# Fitting an antibody to an N-acetyltransferase

The target is an N-acetyltransferase from Bacillota, or possibly one domain of it: MIRKIEKDDKELFLRLTRAFYASPAVLHSVPDSYHTAVFEEMMRSDVYAEGYFLLADDGTVSGYALLAKTYSHEAGGLVVWIEEIYTAPEARGKGLGSEFFTFLEKRYGGVARRLRLETEPENERAEALYRRLGFEALGYRPFYKELNCDERNV

The starting binder is an antibody Fv: VH: EVKLVESGGGLVQPGGSLRLACATSGFDFSEKMMSWVRQPPGKALEWLGFITDEENNGTTEYSASVKGRFTISRDNSQSSLYLQMNTLRAEDSATYYCARLTVDFGGPPSYWGQGTLVTVSA VL: DIVMTQSPSSLAVSAGEKVTMNCKSSQSLYYKLIDVNLLAWYQQKPGQSPKLLIYWASNRASGVPDRFTGSGSGTDFALTISSVQAEDLAVYYCKQSLSYPTFGGGTKLEIK

Here is the predicted structure of the unmutated complex.
Amino acid sequence: MIRKIEKDDKELFLRLTRAFYASPAVLHSVPDSYHTAVFEEMMRSDVYAEGYFLLADDGTVSGYALLAKTYSHEAGGLVVWIEEIYTAPEARGKGLGSEFFTFLEKRYGGVARRLRLETEPENERAEALYRRLGFEALGYRPFYKELNCDERNV
Amino acid sequence: EVKLVESGGGLVQPGGSLRLACATSGFDFSEKMMSWVRQPPGKALEWLGFITDEENNGTTEYSASVKGRFTISRDNSQSSLYLQMNTLRAEDSATYYCARLTVDFGGPPSYWGQGTLVTVSA
Amino acid sequence: DIVMTQSPSSLAVSAGEKVTMNCKSSQSLYYKLIDVNLLAWYQQKPGQSPKLLIYWASNRASGVPDRFTGSGSGTDFALTISSVQAEDLAVYYCKQSLSYPTFGGGTKLEIK
């Protein structure tokens, strides 16, 4: 089951994101304030960010996913990025990932022009999954630069 | 203000059928998962099942005690939840509550209706 | 199903006294993913619907007075009322959410 993250979910969300960022899947930590900041942004508006809990059939929280939204001239409209998708090890292999992609196609079908994600080039298992789900590789190489902000020098 | 109001309870004979309704207001009903819970007179609460929101296609799960006899449904245009009860038994006599889930089953369903009484009498 | 056992079934105390009631589960309610115990306490006053008091074993719900304290872990849990007031006349239920929900049999609190 897929449930949108709401105001009353703050402590649950923070526990999940801390668990994910402490896991072997994440190479570096972030300041704890970043978890709070993304929660507050999702509660303020769904223009930039949206979050969902992934629930087992009994309703037990088993993970979360975060979306980012952009407008792309190349895609001709709204693009929904799957920024993070995390499932607990105990919940893997139960179809929650596939369920989430089906949910996104239903929610954004006819609204968004493109779903986007990134995976490490070495992650052949993830690439195989995304190709089965209908994703195609883009040939662009991503780059970043940190910008200085007096309130955000971490 | 969140409100949940159950109705449709009453007296019914064993083997009979009854349909309960839960009228909701003060929140976006289509985005919420909903539950039914019952309480026999002077006894403990018993969870009966839930129904998912519109985004999850309104799928349902049931407790073993009612599975195959009870059906949970919703009408999002009327902000209403329903419980169809078939093949009623004396042990189904209880006050029936609807509840709004705000988190997974581990989080608080903070909102309950006042209940509607069902009496199954031979 | 996870079986929830509450004790005692009833108790009576004078206003201002401290009370503790217990809840035991047939298996651990600890959920490693979020490091909580999936145990809640509900208060049901006479003629009213249940009201959430405690979630995740020890977290007070919004608007719940400080005199209510949840404690315990694993299979053994307690609800403590540090100074009972007349308005605390109710039946108290524990509930697990590690699987499909189940409730305890309740503890009836009476005020002398």

The heavy chain meets the target's first strand (Met1 to Lys4) and a helix bearing Phe103, Lys106 and Arg107. The light chain covers the helix around Leu12, Arg15 and Leu16, and both reach the loop from Asp57 to Val61.

Binder residues carry H: or L:, target residues have no prefix, and numbering is sequential along each chain. All structures and binding effects here are computed, not measured. Each round modifies the reference, the best design so far.

## The acidic loop and the basic helix

What does L:Tyr100→Arg do in CDR-L3? Predicted binding is sharply reduced. The tyrosine rests against Asp57 and Asp58, which might seem to invite a positive charge, yet the arginine variant cannot be placed reliably on the target. The ring's flat surface may matter more than charge pairing.

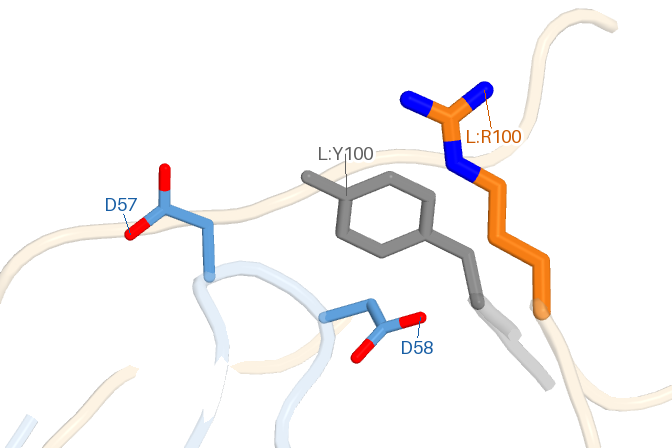
L:Tyr100→Arg beside Asp57 and Asp58, with the old side chain gray, the new one orange and target residues blue. Only one of the repeated predictions is pictured each time, with dashes for its possible hydrogen bonds; the text goes by what most predictions agree on, which may be fewer bonds.

How does H:Glu55→Asp fare in CDR-H2? Predicted binding is essentially unchanged, and the reference stays. The shorter acid still lies against Phe103 and forms a salt bridge with Arg107, so either length seems to serve.

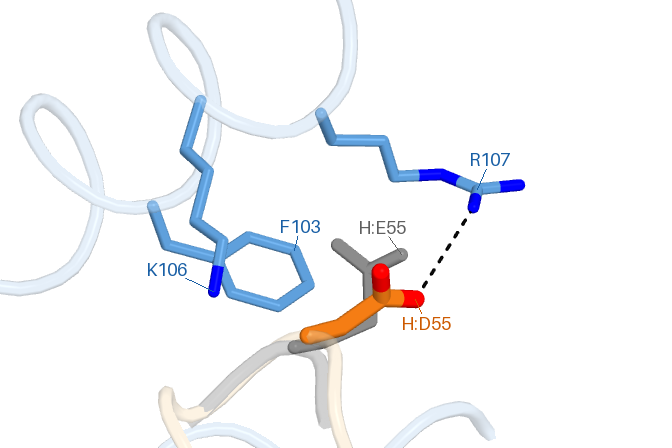
H:Glu55→Asp with Phe103, Lys106 and Arg107.

And L:Tyr100→Glu? It scores far below the reference, with no dependable pose. Repulsion from Asp57 and Asp58 is plausible, but since both charges do badly here, losing the aromatic ring is the simpler explanation.

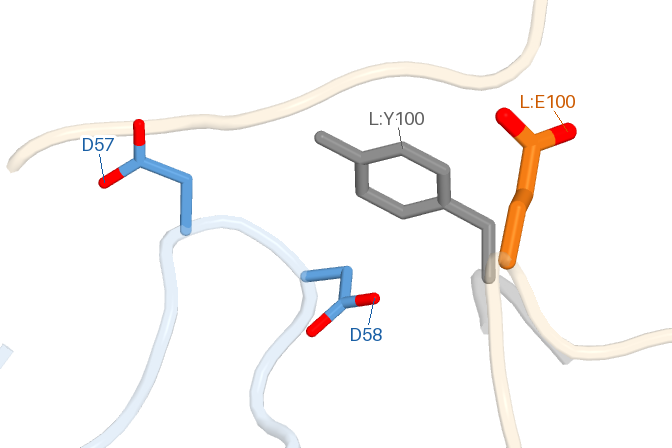
L:Tyr100→Glu beside Asp57 and Asp58.

## The heavy-chain loops and CDR-L1

What comes of H:Asn56→Gly/H:Phe105→Ser? Predicted binding improves, and this becomes the reference. In CDR-H2, glycine gives up asparagine's packing and hydrogen bond at Ile2. In CDR-H3, phenylalanine met only Gly59, whereas serine also touches Leu55 and hydrogen-bonds to the backbones of Gly59 and Val61. H:Phe50 now reaches Asp58 and Gly59. Smaller residues may let the loops settle closer, though neither substitution can be credited alone.

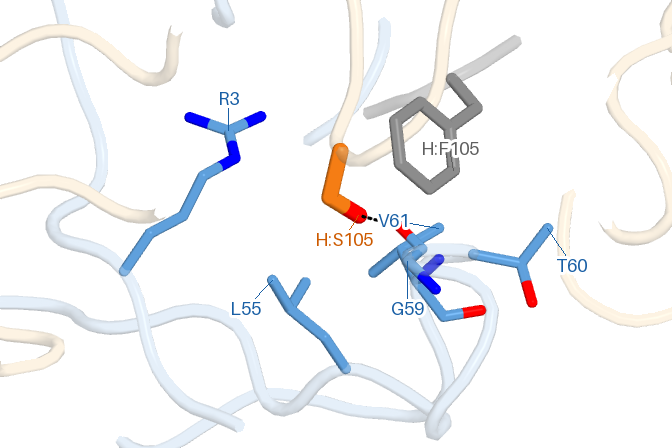
H:Phe105→Ser near Leu55, Gly59 and Val61, with the old binder laid onto the new pose.

How about H:Glu55→Leu/H:Asn57→Arg/L:Leu33→Met? The trio is predicted to destabilize the complex severely, and no trustworthy pose emerges. It removes the salt bridge to Arg107, puts a positive charge where asparagine hydrogen-bonded to Lys106, and alters a CDR-L1 leucine nestled among Leu16, Ser62, Tyr86 and Ala88. Any of these could contribute.

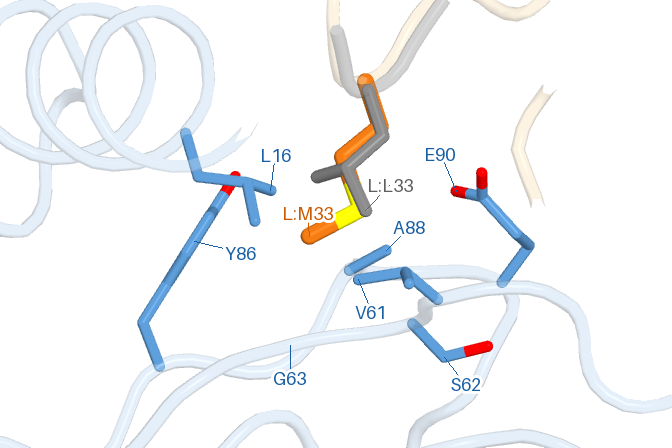
L:Leu33→Met among Leu16, Ser62, Tyr86 and Ala88.

Where does H:Gly56→Ala/H:Ser105→Thr/L:Ile34→Glu land? It scores far below the reference, its placement uncertain. The heavy-chain substitutions each add a methyl group, while the third puts a charge where isoleucine lay against Leu12, Arg15 and Leu16. Burying an acid among leucines is a likely cost, but is not tested separately.

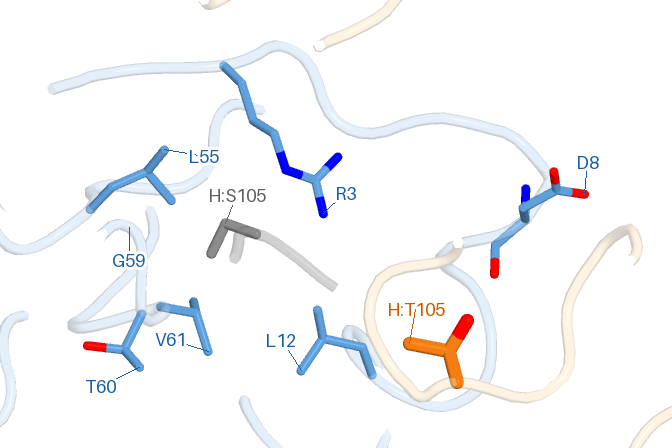
H:Ser105→Thr near Leu55, Gly59 and Val61, with the variant laid onto the earlier pose.

What about H:Ser105→Leu/L:Tyr31→Leu? This pair is predicted to bind much worse, and the modelled arrangement is too uncertain to interpret. Both original residues hydrogen-bond to the backbone of Val61, which a leucine side chain cannot do.

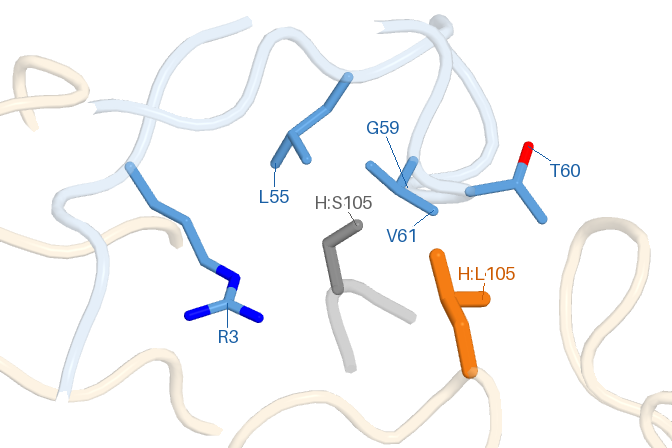
H:Ser105→Leu near Gly59 and Val61, with the variant laid onto the earlier pose.

What follows from H:Asp53→Tyr/H:Thr59→Ser/H:Asp104→Asn? Predicted binding is reduced. In CDR-H2, Asp53 lay along Arg3 and hydrogen-bonded to the backbone of Lys4, but tyrosine meets Phe103 instead, and serine loses threonine's contact with Met1. In CDR-H3, position 104 moves from Leu12 to Gly59 and Thr60. The looser hold on the first strand may outweigh the new contacts.

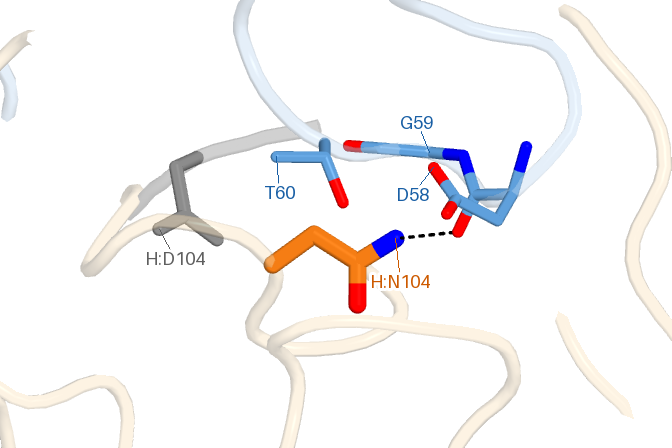
H:Asp104→Asn near Asp58, Gly59 and Thr60, with the old binder laid onto the new pose.

What does H:Glu55→Tyr bring? It is predicted to stabilize the complex and becomes the reference. By now the glutamate lies against Lys4 and Tyr52 while pairing with Arg107. Tyrosine gives up the salt bridge but packs against all of them, plus Phe103. A broad ring probably suits this mix of aromatic residues and long basic side chains.

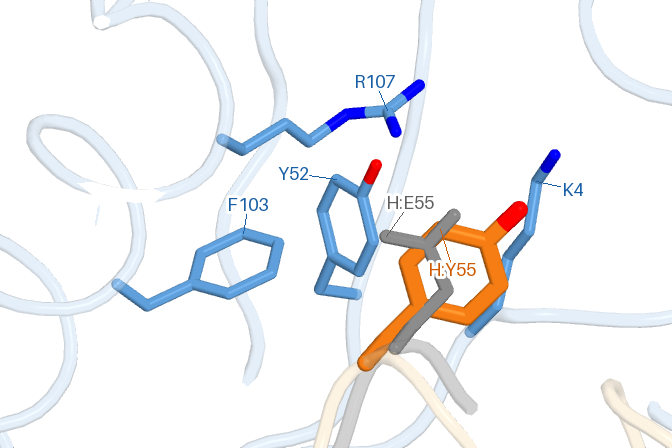
H:Glu55→Tyr among Lys4, Tyr52, Phe103 and Arg107.

And H:Ser105→Leu on its own? Predicted binding is about unchanged, so serine stays. In this reference the serine only grazes Arg3 and Val61, and leucine leans on Val61. This tolerance points to L:Tyr31→Leu as the liability in the earlier pair, although the background has changed since.

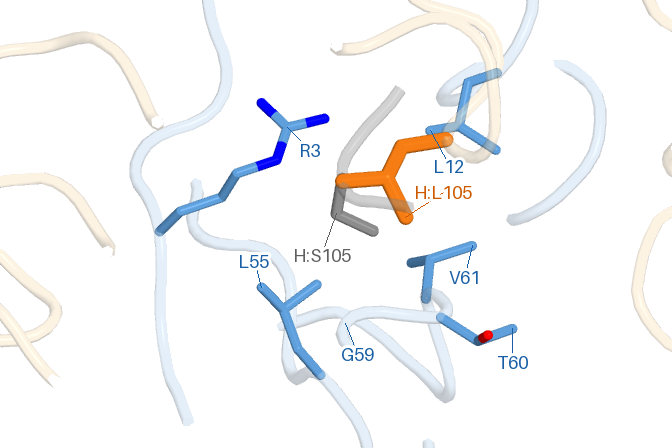
H:Ser105→Leu near Arg3 and Val61, with the old binder laid onto the new pose.

How does H:Tyr55→Val/H:Gly56→Asn compare? It scores below the reference. Valine reaches only Phe103, leaving Lys4, Tyr52 and Arg107. Glycine had been making a backbone-to-backbone hydrogen bond with Ile2, and asparagine also bonds to that backbone while touching Met1. The lost ring looks the likelier cost, though both changed together.

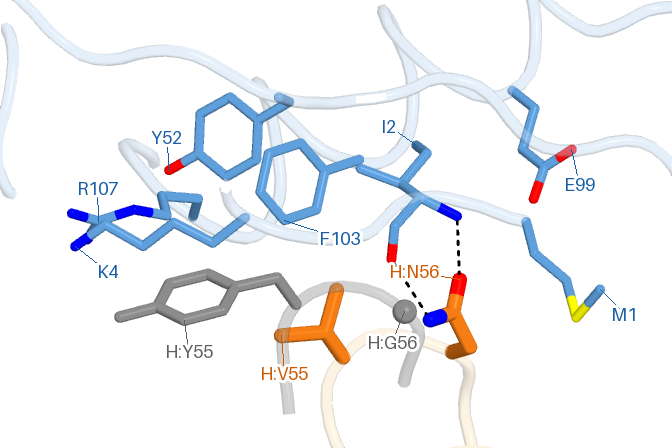
H:Tyr55→Val/H:Gly56→Asn near Met1, Ile2, Lys4, Tyr52, Phe103 and Arg107.

## Polar contacts across both chains

What happens with H:Asn57→Asp/L:Tyr31→Lys/L:Leu98→Tyr? The design is predicted to bind better and takes over as the reference. Aspartate turns the hydrogen bond with Lys106 into a salt bridge, and lysine preserves tyrosine's bond to the Val61 backbone. In CDR-L3, position 98 loses its backbone bond to Thr60, while neighboring L:Ser99 gains a hydrogen bond to Asp58. The charge pair is an appealing explanation, but the gain belongs to the whole set.

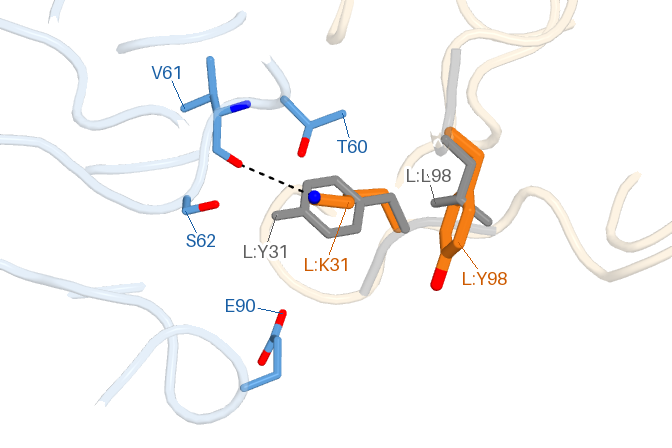
L:Tyr31→Lys/L:Leu98→Tyr near Thr60, Val61, Ser62 and Glu90.

What of H:Lys32→Tyr/H:Met33→Gln/H:Phe50→Tyr? Predicted binding is greatly reduced. In CDR-H1, the salt bridge from position 32 to Glu6 disappears, while glutamine keeps methionine's contact with Arg3. Tyr50 adds a bond to the backbone of the target's Asp57, but L:Ser99 lets go of Asp58. Losing the lysine may hurt especially because acidic H:Glu31 now sits near Glu6.

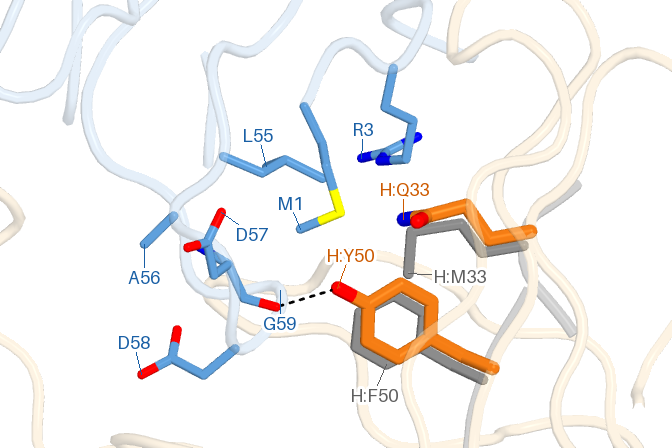
H:Phe50→Tyr/H:Met33→Gln near Met1, Arg3, Asp57, Asp58 and Gly59.

What does the framework substitution L:Tyr55→Phe do? It scores level with the reference and is not kept. Removing the hydroxyl removes a hydrogen bond to Glu11, which apparently contributes little.

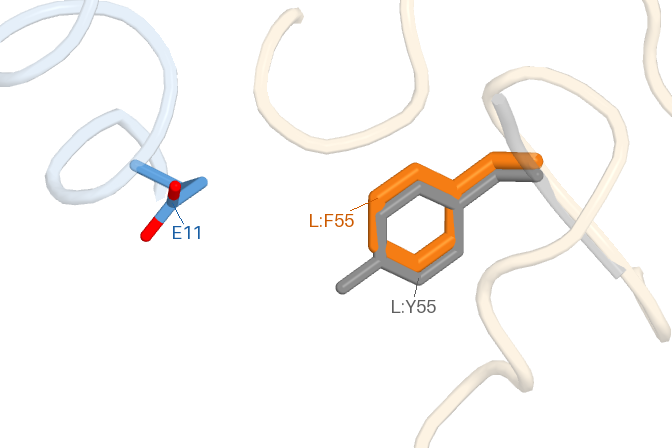
L:Tyr55→Phe beside Glu11.

And H:Asp53→Pro/L:Tyr55→Leu? Together they are predicted to destabilize the complex. Proline still touches Arg3 but loses the bond to the Lys4 backbone, and H:Tyr55 comes away from Lys4 and Tyr52. Leucine drops the Glu11 bond, as phenylalanine did without penalty. That casts suspicion on proline, although losing the light-chain ring could also matter.

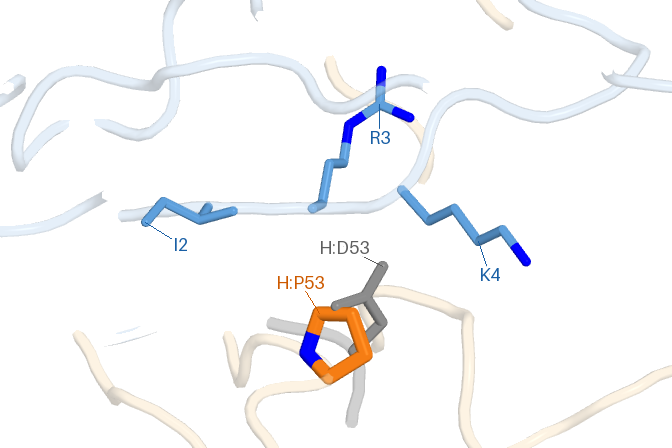
H:Asp53→Pro beside Ile2, Arg3 and Lys4.

## Around Arg15 and the first strand

How does L:Asp35→Glu/L:Tyr98→Asn turn out? Predicted binding holds steady, and the reference stands. Position 35 bonds to Arg15 through its own backbone, which either acid can supply. At 98, both residues merely brush Asp58 and Thr60.

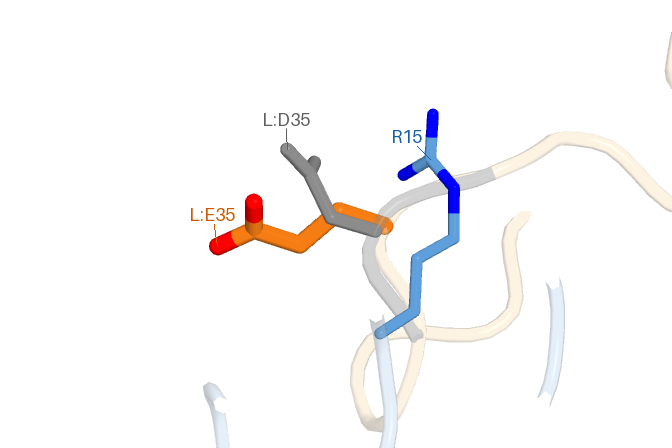
L:Asp35→Glu beside Arg15.

What results from H:Tyr55→Val/H:Gly56→Asn/L:Val36→Ala? It scores far below the reference. Valine at 55 again keeps only Phe103, asparagine meets Met1 and Ile2, and H:Glu31 loses a salt bridge to Lys4. In CDR-L1, alanine scarcely reaches Arg15, where valine packed. This may explain the steeper drop than with the heavy-chain pair alone, but the references differ too.

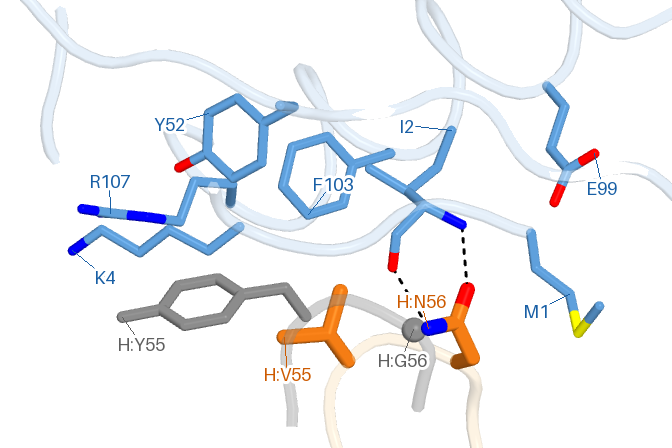
H:Tyr55→Val/H:Gly56→Asn near Ile2, Lys4, Tyr52, Phe103 and Arg107.

## What the target asks for

The best design carries H:Glu55→Tyr/H:Asn56→Gly/H:Asn57→Asp/H:Phe105→Ser/L:Tyr31→Lys/L:Leu98→Tyr. It is predicted to bind far better than the start, with moderate confidence in the modelled interface.

Its sequence is: VH: EVKLVESGGGLVQPGGSLRLACATSGFDFSEKMMSWVRQPPGKALEWLGFITDEYGDGTTEYSASVKGRFTISRDNSQSSLYLQMNTLRAEDSATYYCARLTVDSGGPPSYWGQGTLVTVSA VL: DIVMTQSPSSLAVSAGEKVTMNCKSSQSLYKKLIDVNLLAWYQQKPGQSPKLLIYWASNRASGVPDRFTGSGSGTDFALTISSVQAEDLAVYYCKQSYSYPTFGGGTKLEIK

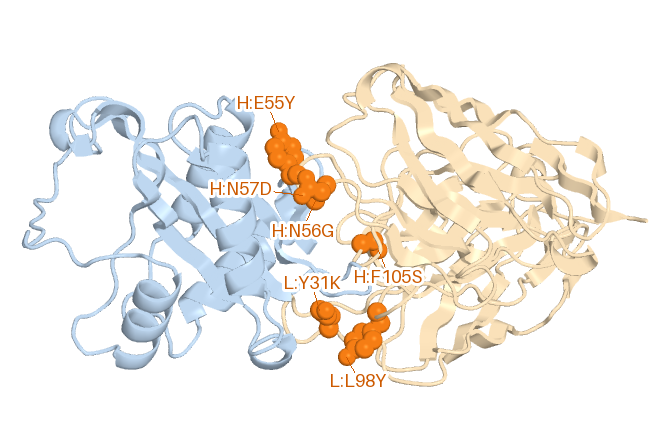
The final complex, with the target pale blue, the binder pale orange and side chains that differ from the start as orange spheres.

The predictions favor tyrosine at H:55, spanning Lys4, Tyr52, Phe103 and Arg107, and at L:100 against the acidic loop. These preferences have the clearest support, from single substitutions.

Grouped substitutions suggest the rest. Along the first strand and Glu6, the predictions favor H:Asp53, H:Gly56 and H:Lys32, with an acid at H:57 facing Lys106. In CDR-L1 they favor a side chain at L:31 that can hydrogen-bond to the Val61 backbone, and hydrophobic residues at L:33, L:34 and L:36 over the surface around Leu12, Arg15 and Leu16. H:105, L:35, L:98 and the hydroxyl of L:Tyr55 appear more forgiving.

The models argue against either charge at L:100 and, less directly, against an acid at L:34, a small side chain at H:55, or tyrosine or proline at H:53. A charged target residue does not always call for its opposite, since a well-placed ring can score above it.